# Engineering a minibinder against a fungal FHA domain protein

The target is an FHA domain-containing protein from the fungal family Schizophyllaceae, and the sequence used here may represent just one domain. Its binding site consists mostly of loops, which present hydrophobic side chains, aspartates and exposed backbone.

Target sequence: MSSRSVSIKLAPTQGSFPFDTKTLSLTPDAPRITLGVPPPKSHVAPSPRNGLFEPLHGTVLPLTLAVTHAELYLESGKVLIRDLDSPFGTFVNTQPIRAPTPLKPGDVITLGKRINRNAKTPRDITDDQLRPISLQVTVLST

Starting 75-residue minibinder: SVDIEALLKDPDVVKAAPKIAERFLFLYGHVKGASKQRQINLLEELLISMRANRDKISPDIIKKVEDFLEKFKAQ

The predicted pose of the binder on its target:
Amino acid sequence: MSSRSVSIKLAPTQGSFPFDTKTLSLTPDAPRITLGVPPPKSHVAPSPRNGLFEPLHGTVLPLTLAVTHAELYLESGKVLIRDLDSPFGTFVNTQPIRAPTPLKPGDVITLGKRINRNAKTPRDITDDQLRPISLQVTVLST
Amino acid sequence: SVDIEALLKDPDVVKAAPKIAERFLFLYGHVKGASKQRQINLLEELLISMRANRDKISPDIIKKVEDFLEKFKAQ
């Protein structure tokens, strides 16, 4: 029972920083996936199969998404998410999480926050950079 | 005193990394009411950004920010 693998689909919701839908596998041998910005000089490229988010046009990422923002993991047959002390937080169904939180199919996760543009916003910050990652979860048993 | 806004407005920091300083001052305005740990994590992201530009930013300036972070953690 506890040795089963789980596939998780993470699809962008309206208003999210754009990304291609992710399909992630959590297995007993690899039960944890970190969600975030690729570290500088990382040898691992972003892909739909990992937790790394690809920059738009090679350089543009959400300002509120951290390198080690959150972690998805499998524990006792449940899929959980926890915030890794990100500067702007992790939210499930609009509620900030402060502890490992079980995920159900249809849950909406937000990594970071939307920042509204105002007169103090630097001119070269694009609207996409002000968006969080916002995604809907589908949990697929295997 | 150990003040994140003062660090990000420090003339040496602004001169060395003007766009990074401006961006993180903007971000600090949206996190300064949060916990100390979240503010520490913003400073860690600042250092990641500065180190990614190490070929253009003096090691002395990066060290200044590193020393600031150590003092901020300790208070």

All structures and binding outcomes here are computed predictions, not measurements.

Two binder helices cover the site. On helix 3, Phe26 lies among target Leu63, Ile115, Thr121, Pro122, Ile125 and Leu130, while Leu27, His30 and Val31 meet target Phe88. On helix 4, Arg38, Asn41, Leu42 and Glu45 surround target Pro87, and Ile48 and Ala52 reach target Pro40.

Substitutions are always in the binder. Each variant is built on, and compared with, the best design so far, called the baseline.

## The contact faces of helices 3 and 4

The binder bearing Lys19→Arg, Phe26→Leu, His30→Met and Glu45→Met is predicted to engage the target less tightly than the starting design. Met30 keeps the histidine's contacts, but Arg19 loses the salt bridge to target Asp124, Leu26 only grazes the hydrophobic pocket, and Met45 cannot supply the hydrogen bond to the target's Val67 backbone. Any of these losses could contribute.

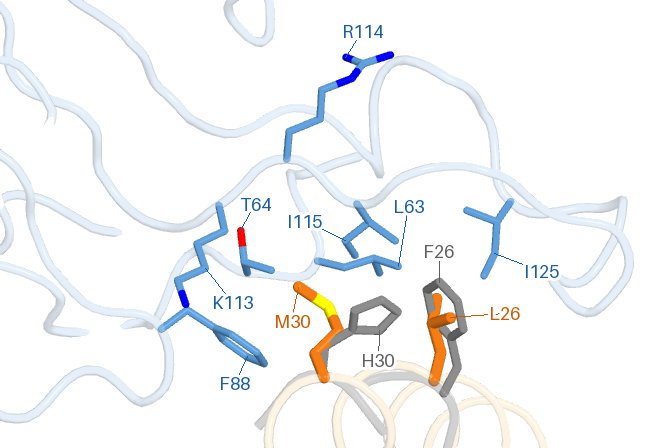
Phe26→Leu and His30→Met near target Leu63, Phe88 and Ile115, with old side chains gray, new ones orange and target residues blue. Only one of the repeated predictions is pictured each time, with dashes for its possible hydrogen bonds; the text follows the consensus of the predictions, so the two can differ.

With Leu27→Phe, His30→Phe, Asn41→Val and Glu45→Asn, affinity is expected to fall sharply. The binder cannot be placed reliably, so its new contacts are unknown. Valine lacks the amide with which Asn41 bonds to the target's Asp85 backbone, and two phenyl rings may crowd target Phe88.

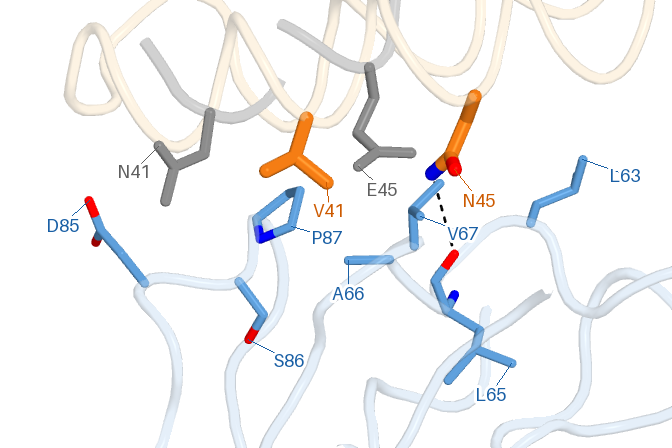
Asn41→Val and Glu45→Asn beside target Val67, Asp85 and Pro87.

Per the model, combining Phe26→Ser, Arg38→Asn, Glu45→Tyr and Ile48→Leu probably lowers affinity greatly. No dependable complex emerges. Serine is presumably too small for the pocket, and asparagine cannot reproduce the salt bridge from Arg38 to target Asp83.

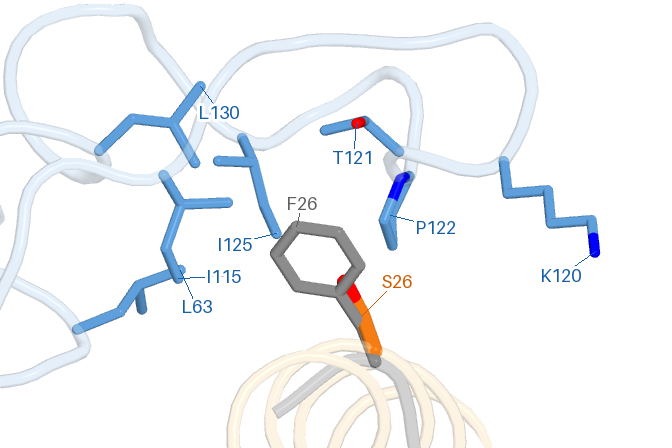
Phe26→Ser, overlaid on the baseline pose, among target Leu63, Ile115, Pro122 and Leu130.

The variant with Val31→Pro, Arg38→Lys, Glu45→Ala and Ala52→Gly has a far lower predicted affinity than the baseline. Its placement is uncertain. Lysine preserves the charge at 38, but alanine removes a hydrogen-bonding group, and proline and glycine may destabilize both contact helices.

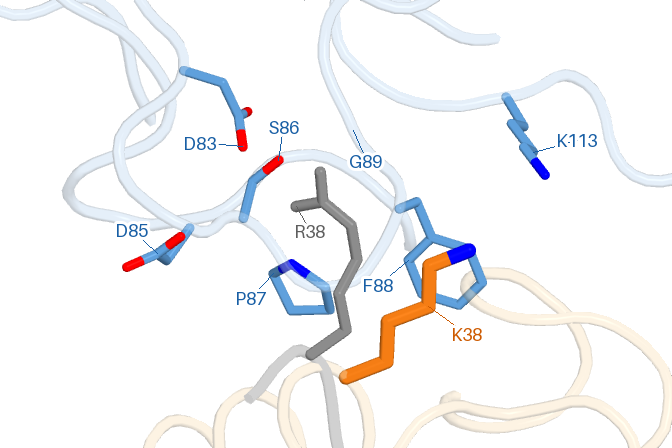
Arg38→Lys, overlaid on the baseline pose, near target Asp83, Ser86 and Pro87.

Applied to the baseline, Glu22→Gln, Val31→Tyr, Arg38→Thr and Glu45→His strongly disfavor modelled binding. The new contacts are again unresolved. Glutamine removes a negative charge near target Asp124, but any benefit seems outweighed, perhaps by disruption of the polar contacts on helix 4.

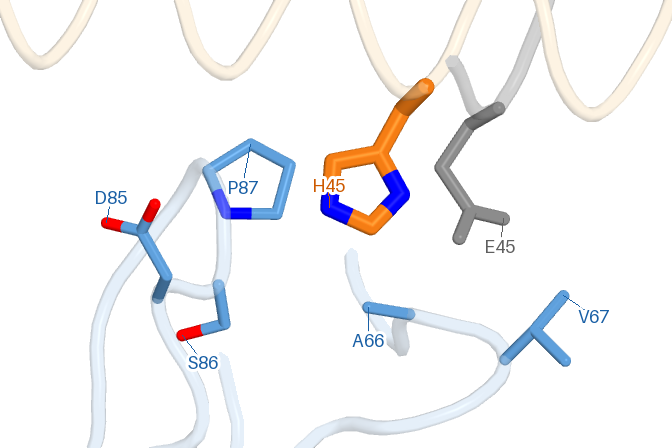
Glu45→His beside target Ala66, Val67 and Pro87.

In silico, Ala21→Ile with Arg38→Val improves affinity over the baseline. The contacts do not explain the gain. Position 21 has no steady target contact before or after, while Val38 gives up the bonds to target Asp83 and Ser86 and only brushes target Pro87. Binder Ile48 also leaves target Pro40. Both substitutions are carried forward.

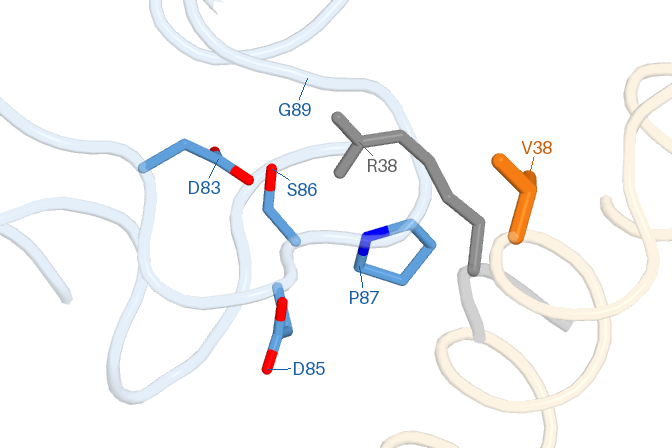
Arg38→Val near target Asp83, Ser86 and Pro87.

## Around target Leu63, Pro87 and Phe88

The binder bearing Leu27→Ile and Leu42→Ile is predicted to hold the target far less tightly than this new baseline. The leucines rest against target Phe88 and Pro87, respectively, whereas the variant has no reliable bound structure. Isoleucine branches closer to the backbone, which may suit these helical positions poorly despite its identical size.

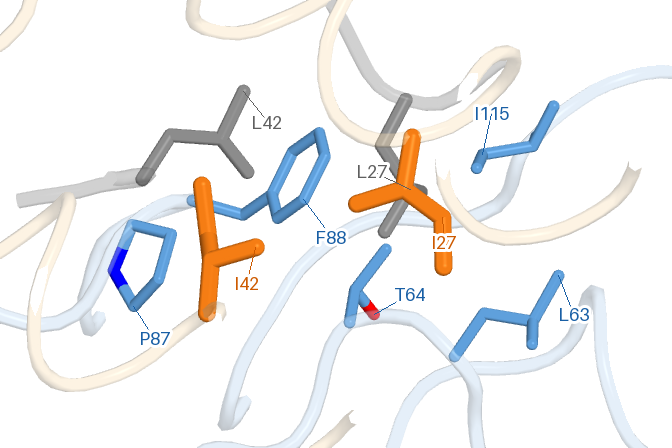
Leu27→Ile and Leu42→Ile around target Leu63, Pro87 and Phe88.

With Glu22→Leu and Asn41→Gln, affinity is expected to drop steeply. Leu22 still meets target Pro122 and removes the like charge near target Asp124. Gln41 stays against target Asp85 and Pro87 but loses the backbone hydrogen bond, suggesting that one extra methylene misplaces the amide.

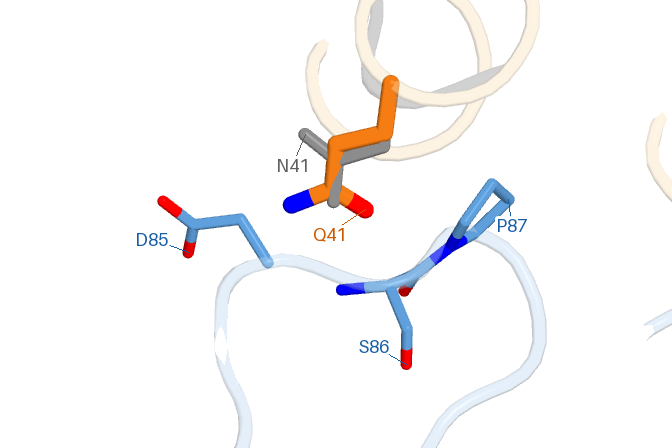
Asn41→Gln beside target Asp85, Ser86 and Pro87.

According to the model, Arg23→Leu with Leu42→Ile probably weakens binding substantially. Ile42 retains target Pro87, and Leu23 lies more fully against target Leu63 than arginine does, but binder Phe26 loses its own contact with that leucine. One new hydrophobic contact may thus come at the expense of a more useful one.

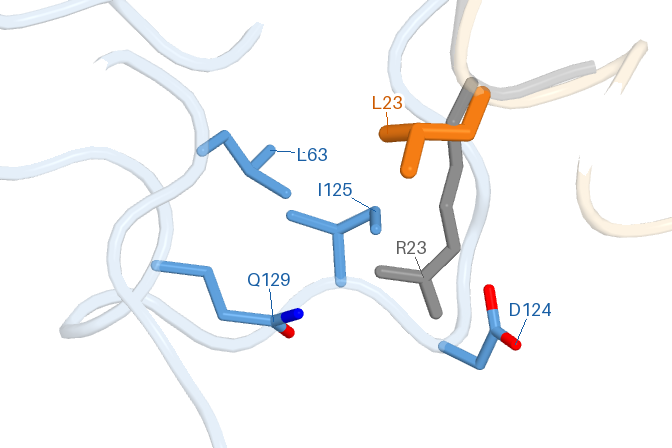
Arg23→Leu near target Leu63, Asp124 and Ile125.

For Leu27→Tyr with His30→Val, computed affinity is much lower than the baseline's. Both original residues touch target Phe88, and His30 also meets target Ile115. The variant cannot be positioned with confidence, so a poor fit for the bulky tyrosine is only a possibility.

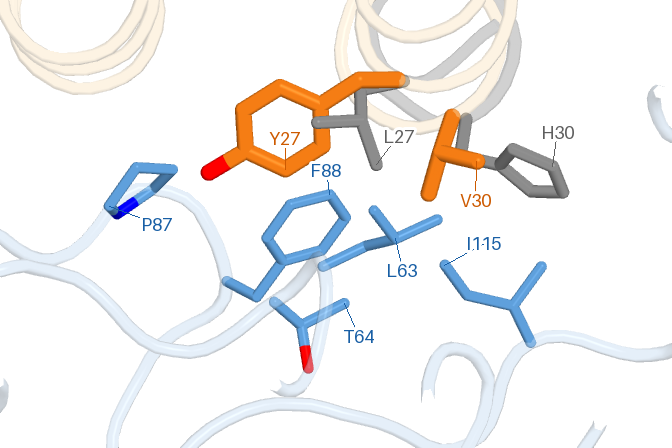
Leu27→Tyr and His30→Val near target Leu63, Phe88 and Ile115.

## The target backbone at Val67 and Asp85

Introducing Asn41→His and Glu45→Val strongly disfavors predicted binding. No trustworthy arrangement results. Both original side chains hydrogen-bond to the target backbone, at Asp85 and Val67, respectively. Valine's side chain cannot do so, and histidine may offer unsuitable geometry.

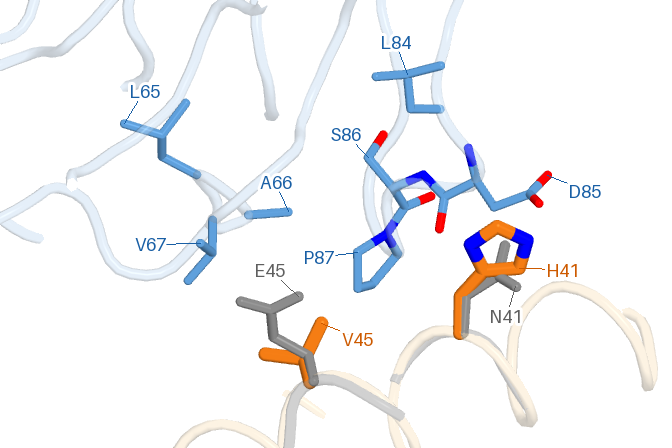
Asn41→His and Glu45→Val, overlaid on the baseline pose, beside target Val67, Asp85 and Pro87.

In silico, affinity declines steeply with Leu27→Tyr, Val38→Ser, Leu42→Met and Glu45→Gln. The complex is too uncertain to assign contacts. Neutral glutamine may accept the hydrogen bond from target Val67 less well than glutamate, although altered packing at target Pro87 and Phe88 could matter as much.

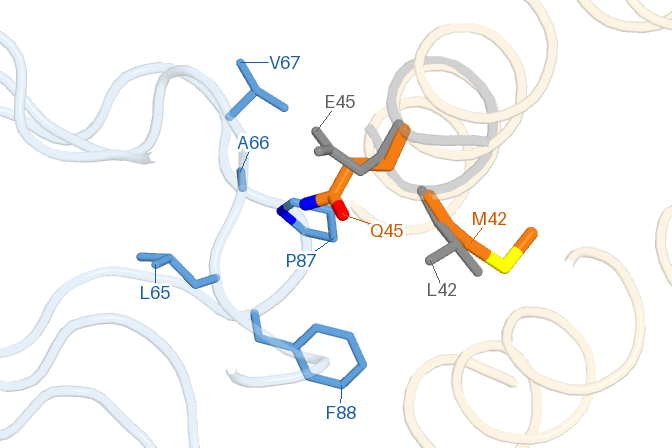
Glu45→Gln and Leu42→Met, overlaid on the baseline pose, near target Ala66, Val67 and Pro87.

## The hydrophobic patch beneath helix 3

The binder bearing Phe26→Trp and Ile48→Met is modelled as engaging the target far less tightly. Trp26 touches the same pocket residues as phenylalanine, and Met48 keeps target Val67, so the contacts leave the loss unexplained. The larger indole may fit less comfortably among the same neighbors.

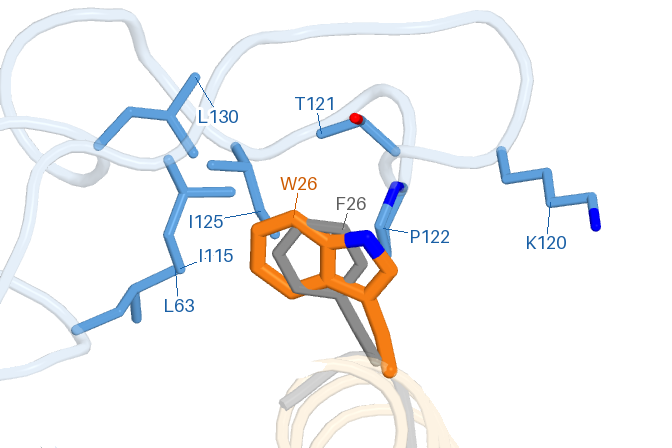
Phe26→Trp among target Leu63, Ile115, Pro122, Ile125 and Leu130.

With Arg23→Thr and Val31→Tyr, affinity is expected to decrease greatly. Thr23 settles against target Leu63, and Tyr31 reaches target Lys113 as well as Phe88, while binder His30 loses contact with the latter. The larger side chain at 31 may disturb the packing around that ring.

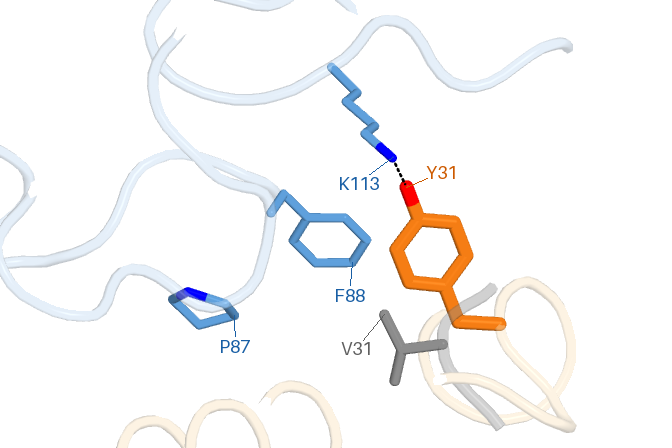
Val31→Tyr beside target Pro87, Phe88 and Lys113.

## The target segment from Asp83 to Phe88 and its surroundings

Per the model, combining Leu27→Lys, Val38→Arg, Leu42→Phe and Lys56→Glu probably boosts affinity. Lys27 keeps target Phe88 and adds both packing and a backbone hydrogen bond at target Leu63, illustrating how lysine can use its hydrocarbon stem and its polar tip. The restored Arg38 regains the salt bridge to target Asp83 and the bond to the target's Ser86 backbone.

Phe42 takes over the contact with target Pro87, binder Asn41 gains a bond to the target's Leu84 backbone, and Glu56, in a binder loop, makes no steady contact. The added polar bonds plausibly help, though no substitution is tested alone. All four enter the baseline.

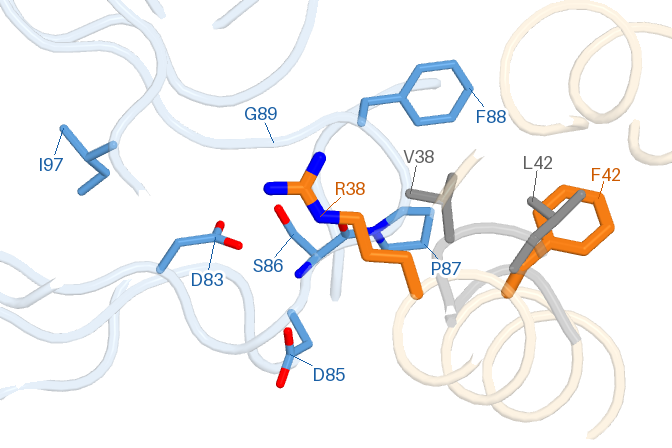
Val38→Arg and Leu42→Phe near target Asp83, Ser86 and Pro87.

The variant with Arg38→Gly and Ala52→Lys has a far lower predicted affinity than this baseline. Lys52 maintains contact with target Pro40, but Gly38 loses the bonds to target Asp83 and Ser86. Valine also lacks those bonds yet appears in an improved variant, so glycine's flexibility within a helix, or lysine's bulk and charge, may contribute.

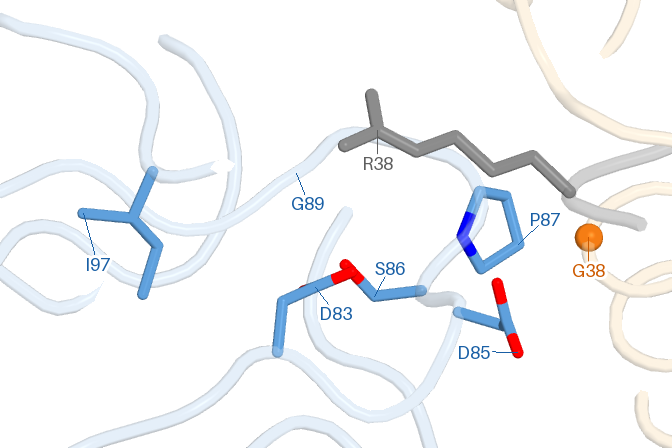
Arg38→Gly near target Asp83, Asp85 and Pro87.

Applied together, Lys27→Phe and Ala52→Asn strongly disfavor computed binding. Asn52 still meets target Pro40. Phe27 touches more of the target but forfeits the backbone hydrogen bond. Binder Phe26 loses target Leu63 and Ile125, and binder Lys19 loses its salt bridge to target Asp124. The adjacent phenyl rings may be competing for one pocket.

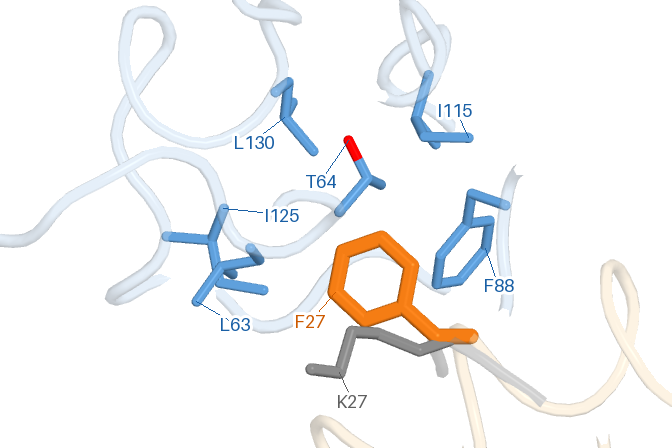
Lys27→Phe among target Leu63, Phe88, Ile115 and Leu130.

In silico, His30→Gly with Ser49→Glu improves affinity over the baseline, and both are kept. The contacts offer no clear reason. Gly30 gives up target Ile115 and scarcely reaches target Phe88, while position 49 has no steady partner in either form. Binder Arg23 also loses a salt bridge to target Asp124, and binder Phe26 loses target Ile125.

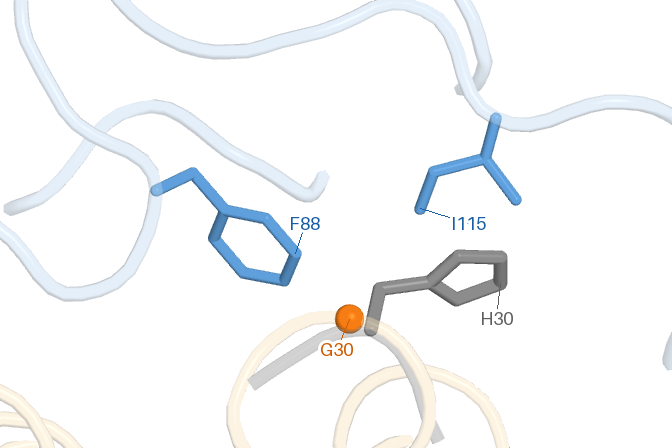
His30→Gly beside target Phe88 and Ile115.

## The assembled interface

This last variant is the best overall, with predicted binding far stronger than at the start. It carries Ala21→Ile, Leu27→Lys, His30→Gly, Leu42→Phe, Ser49→Glu and Lys56→Glu, with the original Arg38 restored.

Final sequence: SVDIEALLKDPDVVKAAPKIIERFLFKYGGVKGASKQRQINFLEELLIEMRANRDEISPDIIKKVEDFLEKFKAQ

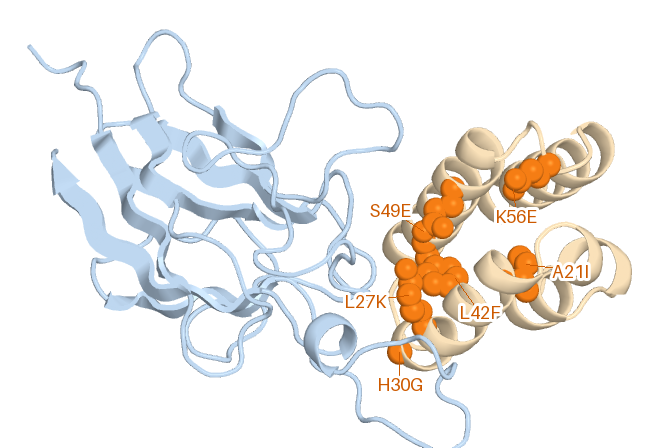
The final complex, with the target pale blue, the binder pale orange and side chains that differ from the start as orange spheres.

Because every variant combines substitutions, preferences at single positions remain inferences. On helix 3, the predictions favor phenylalanine at 26 in the hydrophobic pocket, lysine at 27 reaching the target's Leu63 backbone, and a compact valine at 31 against target Phe88. Position 30 can do without a side chain.

On helix 4, they favor Asn41 and Glu45 as hydrogen-bond partners for the target backbone, leucine or phenylalanine at 42 against target Pro87, and Ile48 and a small Ala52 beside target Pro40. Arginine at 38 complements target Asp83, although valine is also tolerated.

The predictions argue against shrinking or enlarging Phe26, replacing Asn41 or Glu45, putting an aromatic ring at 27, or using isoleucine at 27 or 42. Overall, they favor well-placed bonds to the target's loop backbone and undisturbed packing around Phe26 over simply touching more of the target.